Student: The target is a bacterial gluconate 2-dehydrogenase subunit 3 family protein: MTESEMQKALDAALSRRRFLAGVALHGGALVAMQLPRTVRAAMTQSTPQVFTALEWRSIEAVTFRILPSQDGAGAREAQCINFIDKALAHEEAAMLPIYRAGIPALKAVATARHGKDFPELEGGQQDALLVSLQDGVAEGWSEADLPSSDFFETLRIHTLIGFLADPSYGGNRDYVGWKWVGYPGPRHSEGGYSPAQMIGKAPIHPIWKGR

The starting nanobody, numbered sequentially, is: AVQLQASGGGFVQPGGSLRLSCAASGFTFSTFYMGWFRQAPGKEREFVSAISNSGGSTYYADSVKGRFTISRDNSKNTVYLQMNSLRAEDTATYYCARFLSLFHMFVGSMEFYSVWGQGTQVTVSS

A model of the two together, with the target as the first chain:
Amino acid sequence: MTESEMQKALDAALSRRRFLAGVALHGGALVAMQLPRTVRAAMTQSTPQVFTALEWRSIEAVTFRILPSQDGAGAREAQCINFIDKALAHEEAAMLPIYRAGIPALKAVATARHGKDFPELEGGQQDALLVSLQDGVAEGWSEADLPSSDFFETLRIHTLIGFLADPSYGGNRDYVGWKWVGYPGPRHSEGGYSPAQMIGKAPIHPIWKGR
Amino acid sequence: AVQLQASGGGFVQPGGSLRLSCAASGFTFSTFYMGWFRQAPGKEREFVSAISNSGGSTYYADSVKGRFTISRDNSKNTVYLQMNSLRAEDTATYYCARFLSLFHMFVGSMEFYSVWGQGTQVTVSS
């Protein structure tokens, strides 16, 4: 699949996903995933590079609402929080100040509304709060130089990238995002994708791994 | 207040040229990739072109390759779209937008853009 074909698949999948609705049917996706075996967890675990434990938990909770699990695929399965942390240390480092200002402001709004930090809120409370950030109408948002809508959009976009970028960037764990859009991975041969790769039956090969 | 203001649209005959400008304020312009999209009446907004934060890489929709040139001047916080050999199907409202990533593979997807400028109308008719 060419980059142009991947772009079209991404656009179609993102349009169908309706990332902002917050009303996602979680039928099969609500089946509890077993924690990976200790070996898998050790291989995918990373020490936070820029987030404190509290910052990590707060942003992770936001990613779970932006891209909830649906049919076993969402920000949790893709580990979008790990992508965001690693990208802010490297490729997205220029956006770290948005997080440093926005996280305390998020806590202030959550505390003002519900007396708790954002990750302690119920899912419906989290969704309503996030919609108010997106709409620029969140009472108690304290950052004059960072509109709440910019904070929300930064998180939305970084969550999507964490779901869809090459797993070498720390997200898209187990290729869950690529499987969701039907993208079998970067082309590794002159002939393009086989029929099995087009329907997701062949192994996905990340760019940095051997073939 | 993050703002983008697109300008330079107008009426032009087929084969003509226009240059669009998009002035940015309220953010560190040189940090971000920038993009141009267009929307014809009754159609979805579609990707036209994008440019990297330094200007070193450019990206184009197939329908405009060879006719349109994107550029930027980071000292003026402005991105440009030079449109040559204009056709009737280029008639649309043109929007500039800020791309909130450095991962170029997503530059063609409008879901990865935030802040959108006011559009500027381009009309190509004989």

Tutor: Every structure and binding outcome here is a computational prediction, not an assay result.

Student: The first trial is S114H, in the binder's CDR3 loop, where serine rests against target E153. Hypothetically, would it make binding worse or better?

Tutor: Neither, by prediction, so S114 stays. Histidine keeps the E153 contact and hydrogen-bonds to target D150. The pose shifts, adding contacts with target E92 but parting binder F112 from target L160, so gains and losses may cancel.

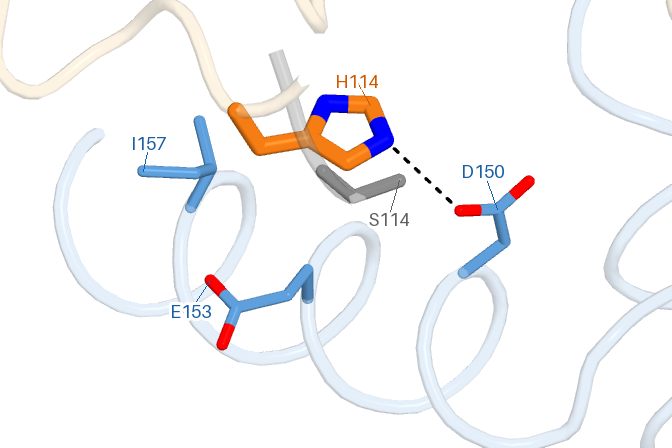
S114H beside target D150, E153 and I157, with the old side chain gray, the new one orange and target residues blue. The close-ups each come from a single predicted structure, whose polar contacts are dashed; the discussion ignores those that don't recur across predictions.

Student: Binder S101 hydrogen-bonds to target E92. Does S101H hurt binding?

Tutor: Yes, it hurts predicted binding, and serine stays. No reliable pose emerges; perhaps the ring is too bulky to fit where the small hydroxyl does.

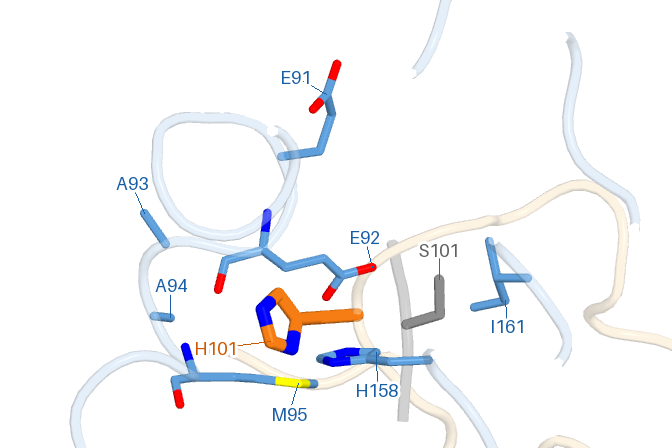
S101H overlaid on the earlier pose, near target E92, M95 and H158.

Student: Binder L102 hydrogen-bonds to target E92 through its backbone. Any binding penalty from L102N?

Tutor: None; it's a predicted bonus, and this becomes the best design so far. Asparagine keeps that bond and adds one to the backbone of target E91. A polar side chain probably suits this acidic loop better than leucine.

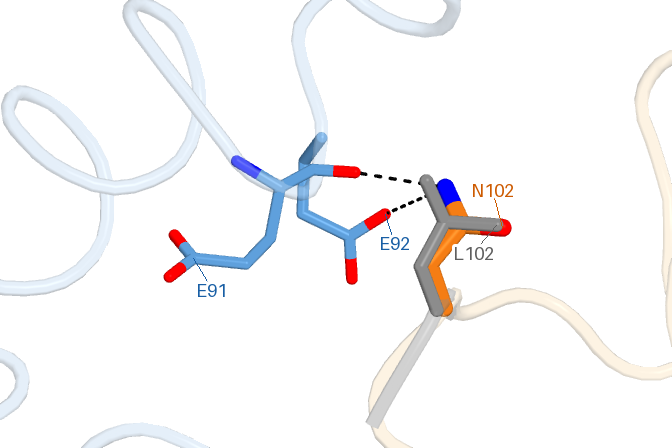
L102N beside target E91 and E92.

Student: Binder G108 only grazes target Q7 and D11. Would G108F make binding worse or better?

Tutor: Neither, as modelled, so glycine stays. The ring finds no steady partner, and binder E111 loses contact with target L14, apparently at little cost.

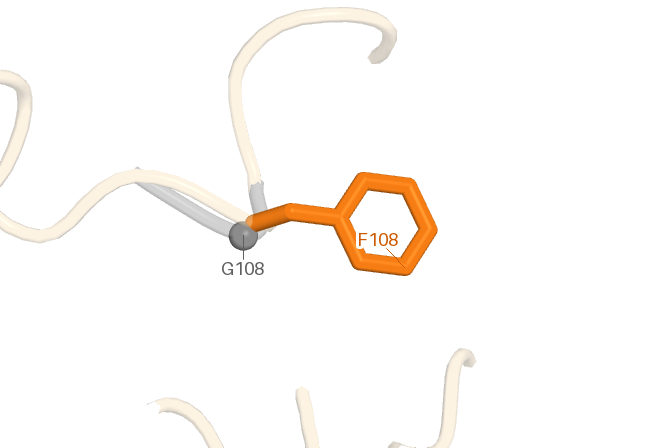
G108F, with the old binder overlaid on the new pose.

Student: Binder Y113 lightly brushes target R156 and I157. Does Y113K hurt binding?

Tutor: Yes, predicted binding suffers badly, so tyrosine stays. The variant cannot be placed with confidence. Such faint contacts don't explain the loss, though the ring may support the shape of CDR3.

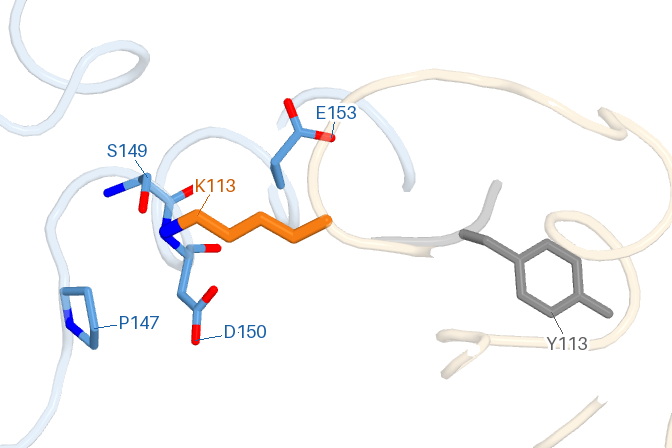
Y113K overlaid on the earlier pose, near target D150 and E153.

Student: Binder F106 nestles against target L10, I161, L164 and A165. Any penalty from F106L?

Tutor: None predicted, and no bonus either, so F106 remains. Leucine meets target L30 and I161 in a shifted pose. The binder gains contacts with target P147, I98 and M33, but loses the L14 contact and hydrogen bonds to E91 and R156. The new packing may offset those losses.

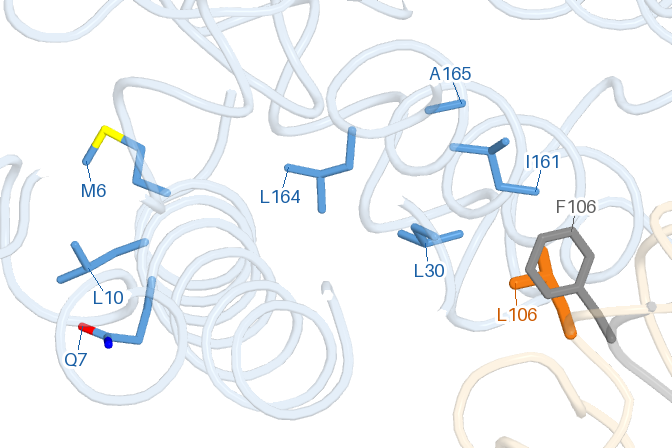
F106L among target L10, L30, I161, L164 and A165.

Student: Back at binder S101 and its hydrogen bond to target E92, would S101R make binding worse or better?

Tutor: Far worse in the prediction, and it is dropped. There is no dependable pose. Arginine could in principle pair with glutamate, but together with histidine's result, this suggests there is only room for something small.

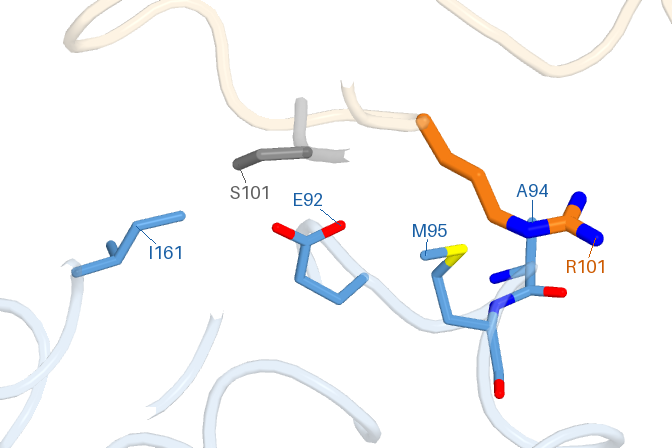
S101R overlaid on the earlier pose, near target E92, M95 and I161.

Student: Does F106M hurt binding, given that ring's hydrophobic contacts around target I161 and L164?

Tutor: Yes, computed binding falls sharply, so F106 stays. No convincing pose forms. Since leucine is tolerated, hydrophobicity alone seems insufficient; methionine may be too flexible to fill this patch firmly.

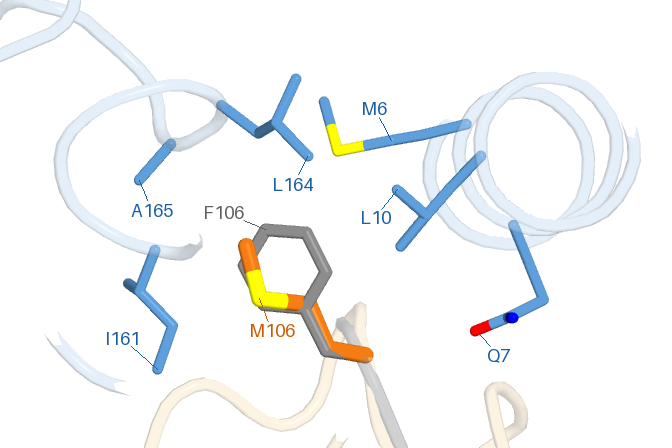
F106M overlaid on the earlier pose, near target L10, I161 and L164.

Student: Binder F103 lies against target F83, E91, E92, I161 and Y169. Any penalty from F103K?

Tutor: Yes, a large predicted penalty, and phenylalanine is kept. The binder's placement becomes uncertain. Despite the nearby glutamates, this pocket probably needs a broad nonpolar surface, and burying a charge is generally costly.

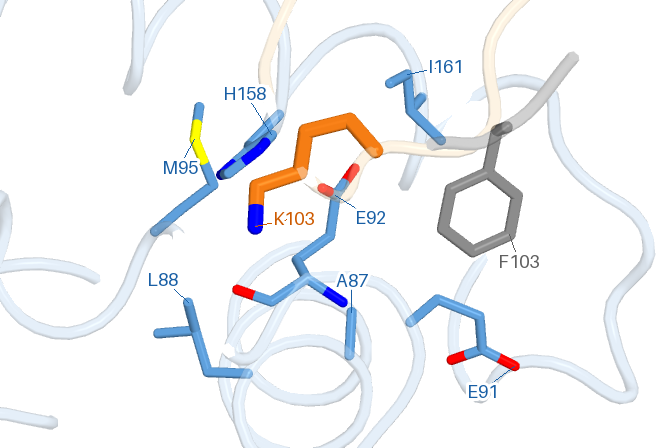
F103K overlaid on the earlier pose, near target E91, E92 and I161.

Student: Would G108H, at the glycine skimming target Q7 and D11, make binding worse or better?

Tutor: Neither is expected, so it isn't carried forward. Histidine leans on both residues, binder D62 forms a salt bridge with target K8, and binder M105's backbone hydrogen-bonds to target Q7, while the target L14 contact goes. Extra contacts in this region seem to add little.

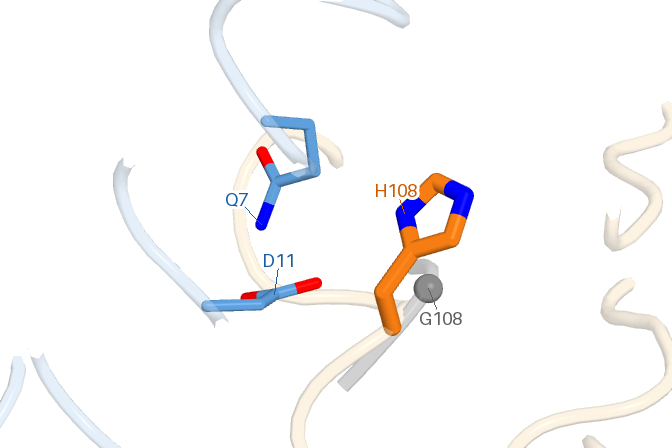
G108H beside target Q7 and D11.

Student: Binder L100 presses against target M95, E153 and I157. Does L100G hurt binding?

Tutor: No, it greatly helps predicted binding, making L102N+L100G the best design so far. Glycine scarcely reaches target M95, I157 and H158, while binder F32 and S114 lose their packing against target M95 and E153, respectively. The contacts don't explain the gain. Glycine may relieve crowding or allow a more favorable backbone turn.

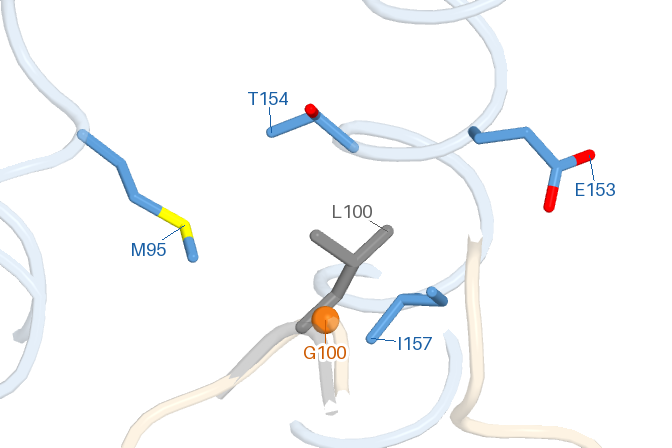
L100G near target M95, E153, T154 and I157.

Student: Binder S109 now makes only glancing contact with target Q7 and D11. Any penalty from S109T?

Tutor: Yes, a predicted penalty, so serine stays. Threonine gains a hydrogen bond to target Q7, which leaves the loss unexplained. Its branched side chain might constrain the loop.

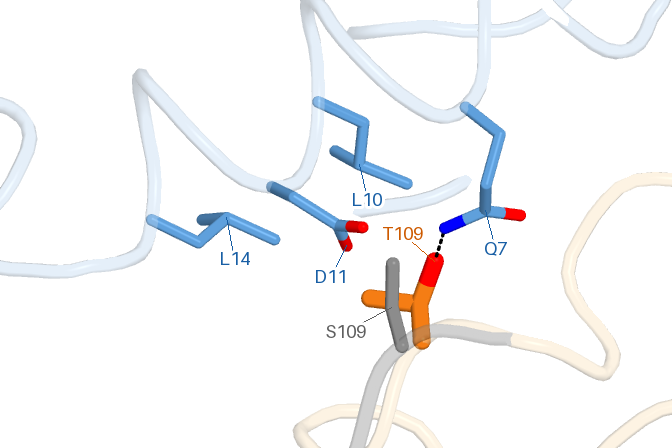
S109T near target Q7, L10, D11 and L14.

Student: Binder N102 now hydrogen-bonds to the backbone of target E91, and to E92 through both its side chain and backbone. Would N102R make binding worse or better?

Tutor: Better, as computed, so L100G+L102R is the best design so far, relative to the start. The pose shifts, and of those bonds only the backbone one to E92 survives. No salt bridge appears, so direct contacts don't account for the gain. Arginine is polar like asparagine, and its charge may add longer-range attraction to the acidic loop.

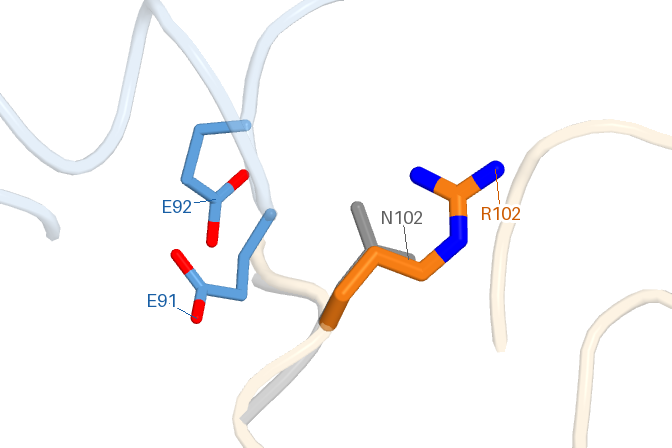
N102R beside target E91 and E92, with the old binder overlaid on the new pose.

Student: Binder S114 now just brushes target E153 and I157. Does S114R hurt binding?

Tutor: Yes, severely in the prediction, and it is set aside. Arginine hydrogen-bonds to target T154 and the backbone of D150, and rests on I157. However, the pose moves and binder R98 loses its salt bridge to D150. Unlike histidine earlier, arginine may displace that pairing.

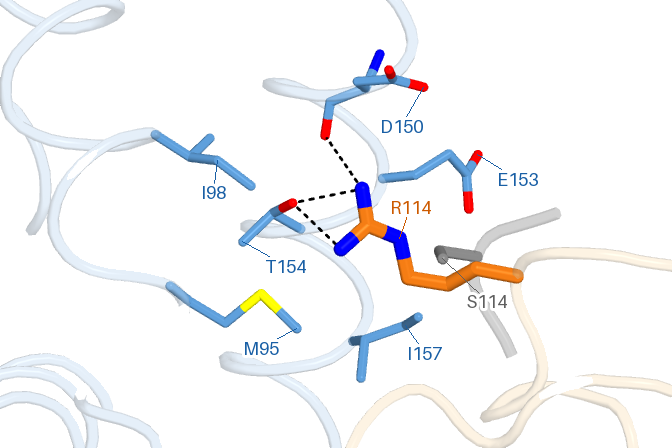
S114R near target D150, E153, T154 and I157.

Student: Binder Y113 has marginal contact with target E153, R156 and I157. Any penalty from Y113L?

Tutor: Yes, a heavy one is predicted, so tyrosine remains. No trustworthy pose results. With neither lysine nor leucine substituting, a structural role for tyrosine seems plausible.

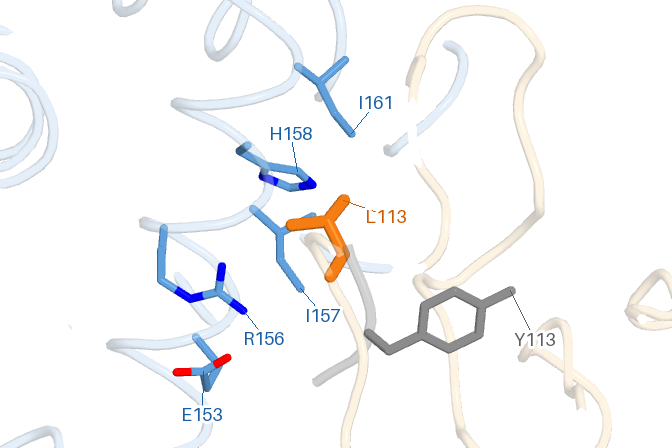
Y113L overlaid on the earlier pose, near target E153, R156 and I157.

Student: Binder G100 hardly meets target M95, I157 and H158. Would G100D make binding worse or better?

Tutor: Far worse, as modelled, and glycine stays. The pose is unresolved. Aspartate may bring back the crowding suspected with leucine, while adding negative charge near an already acidic surface.

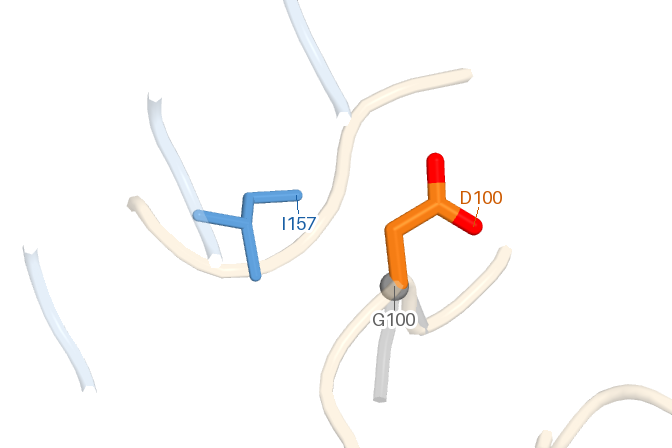
G100D overlaid on the earlier pose, beside target I157.

Student: Binder F106 now sits against target I161, L164 and A165. Does F106H hurt binding?

Tutor: Yes, predicted binding is much weaker, so F106 is retained. Histidine moves to target V23 and L30, and binder M105 meets target A165. The shifted binder loses both R98's salt bridge and S101's hydrogen bond. A polar ring probably suits the original patch less well than phenylalanine or leucine.

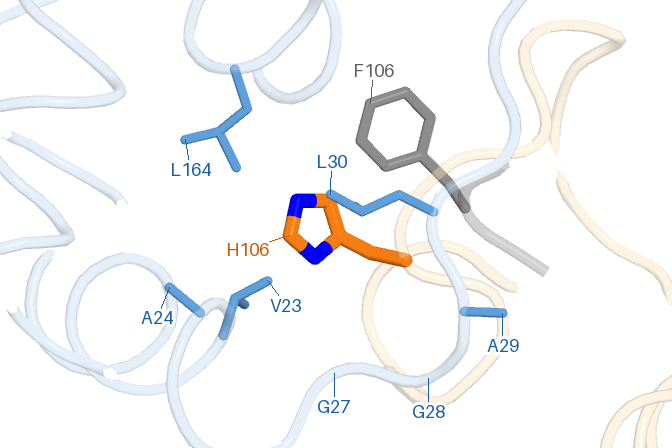
F106H near target V23, L30 and L164.

Student: In CDR1, binder F32 leans on target M95. Any penalty from F32M?

Tutor: Yes, a computed penalty, so F32 stays. The pose shifts and methionine only grazes M95, suggesting that the flat ring offers a better packing surface.

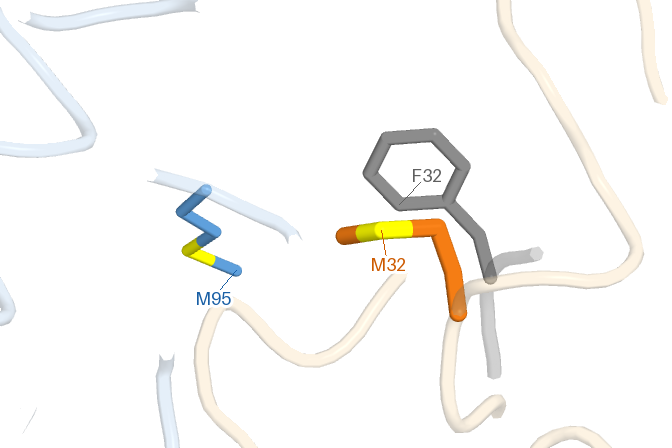
F32M beside target M95.

Student: Which design ranks highest overall?

Tutor: The one carrying L100G+L102R, which has a confidently modelled interface and is predicted to bind far better than the start: AVQLQASGGGFVQPGGSLRLSCAASGFTFSTFYMGWFRQAPGKEREFVSAISNSGGSTYYADSVKGRFTISRDNSKNTVYLQMNSLRAEDTATYYCARFGSRFHMFVGSMEFYSVWGQGTQVTVSS

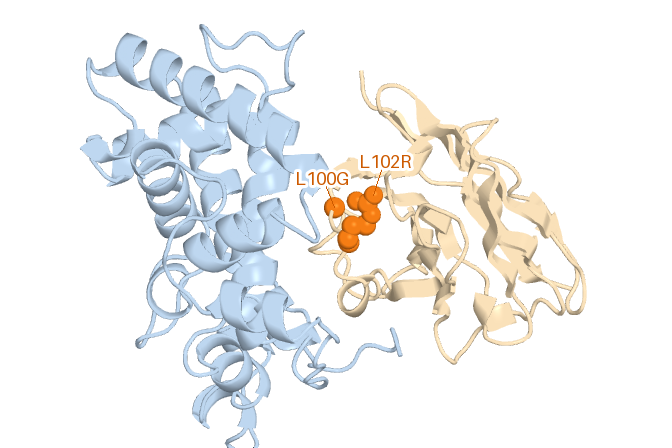
The final complex, with the target pale blue, the binder pale orange and side chains that differ from the start as orange spheres.

Student: What does this target want from a binder?

Tutor: The predictions favor a hydrophobic core around target I161, supplied by binder F103, F106 and F112, with binder F32 against target M95. Leucine is tolerated at 106. Around that core, binder R98 pairs with target D150, binder S101 and the R102 backbone hydrogen-bond to target E92, and binder E111's backbone bonds to target R156. R98, E111 and F112 are never replaced, so their roles rest on modelled contacts alone.

Within CDR3, the predictions prefer glycine at 100, serine at 101 and 109, a polar residue at 102, especially arginine, and tyrosine at 113. They disfavor leucine or aspartate at 100, bulk at 101, lysine at 103, methionine at 32 or 106, histidine at 106 and arginine at 114. Added contacts at 108, 109 or 114 bring no predicted gain, so fit appears to matter more than simply touching more of the target.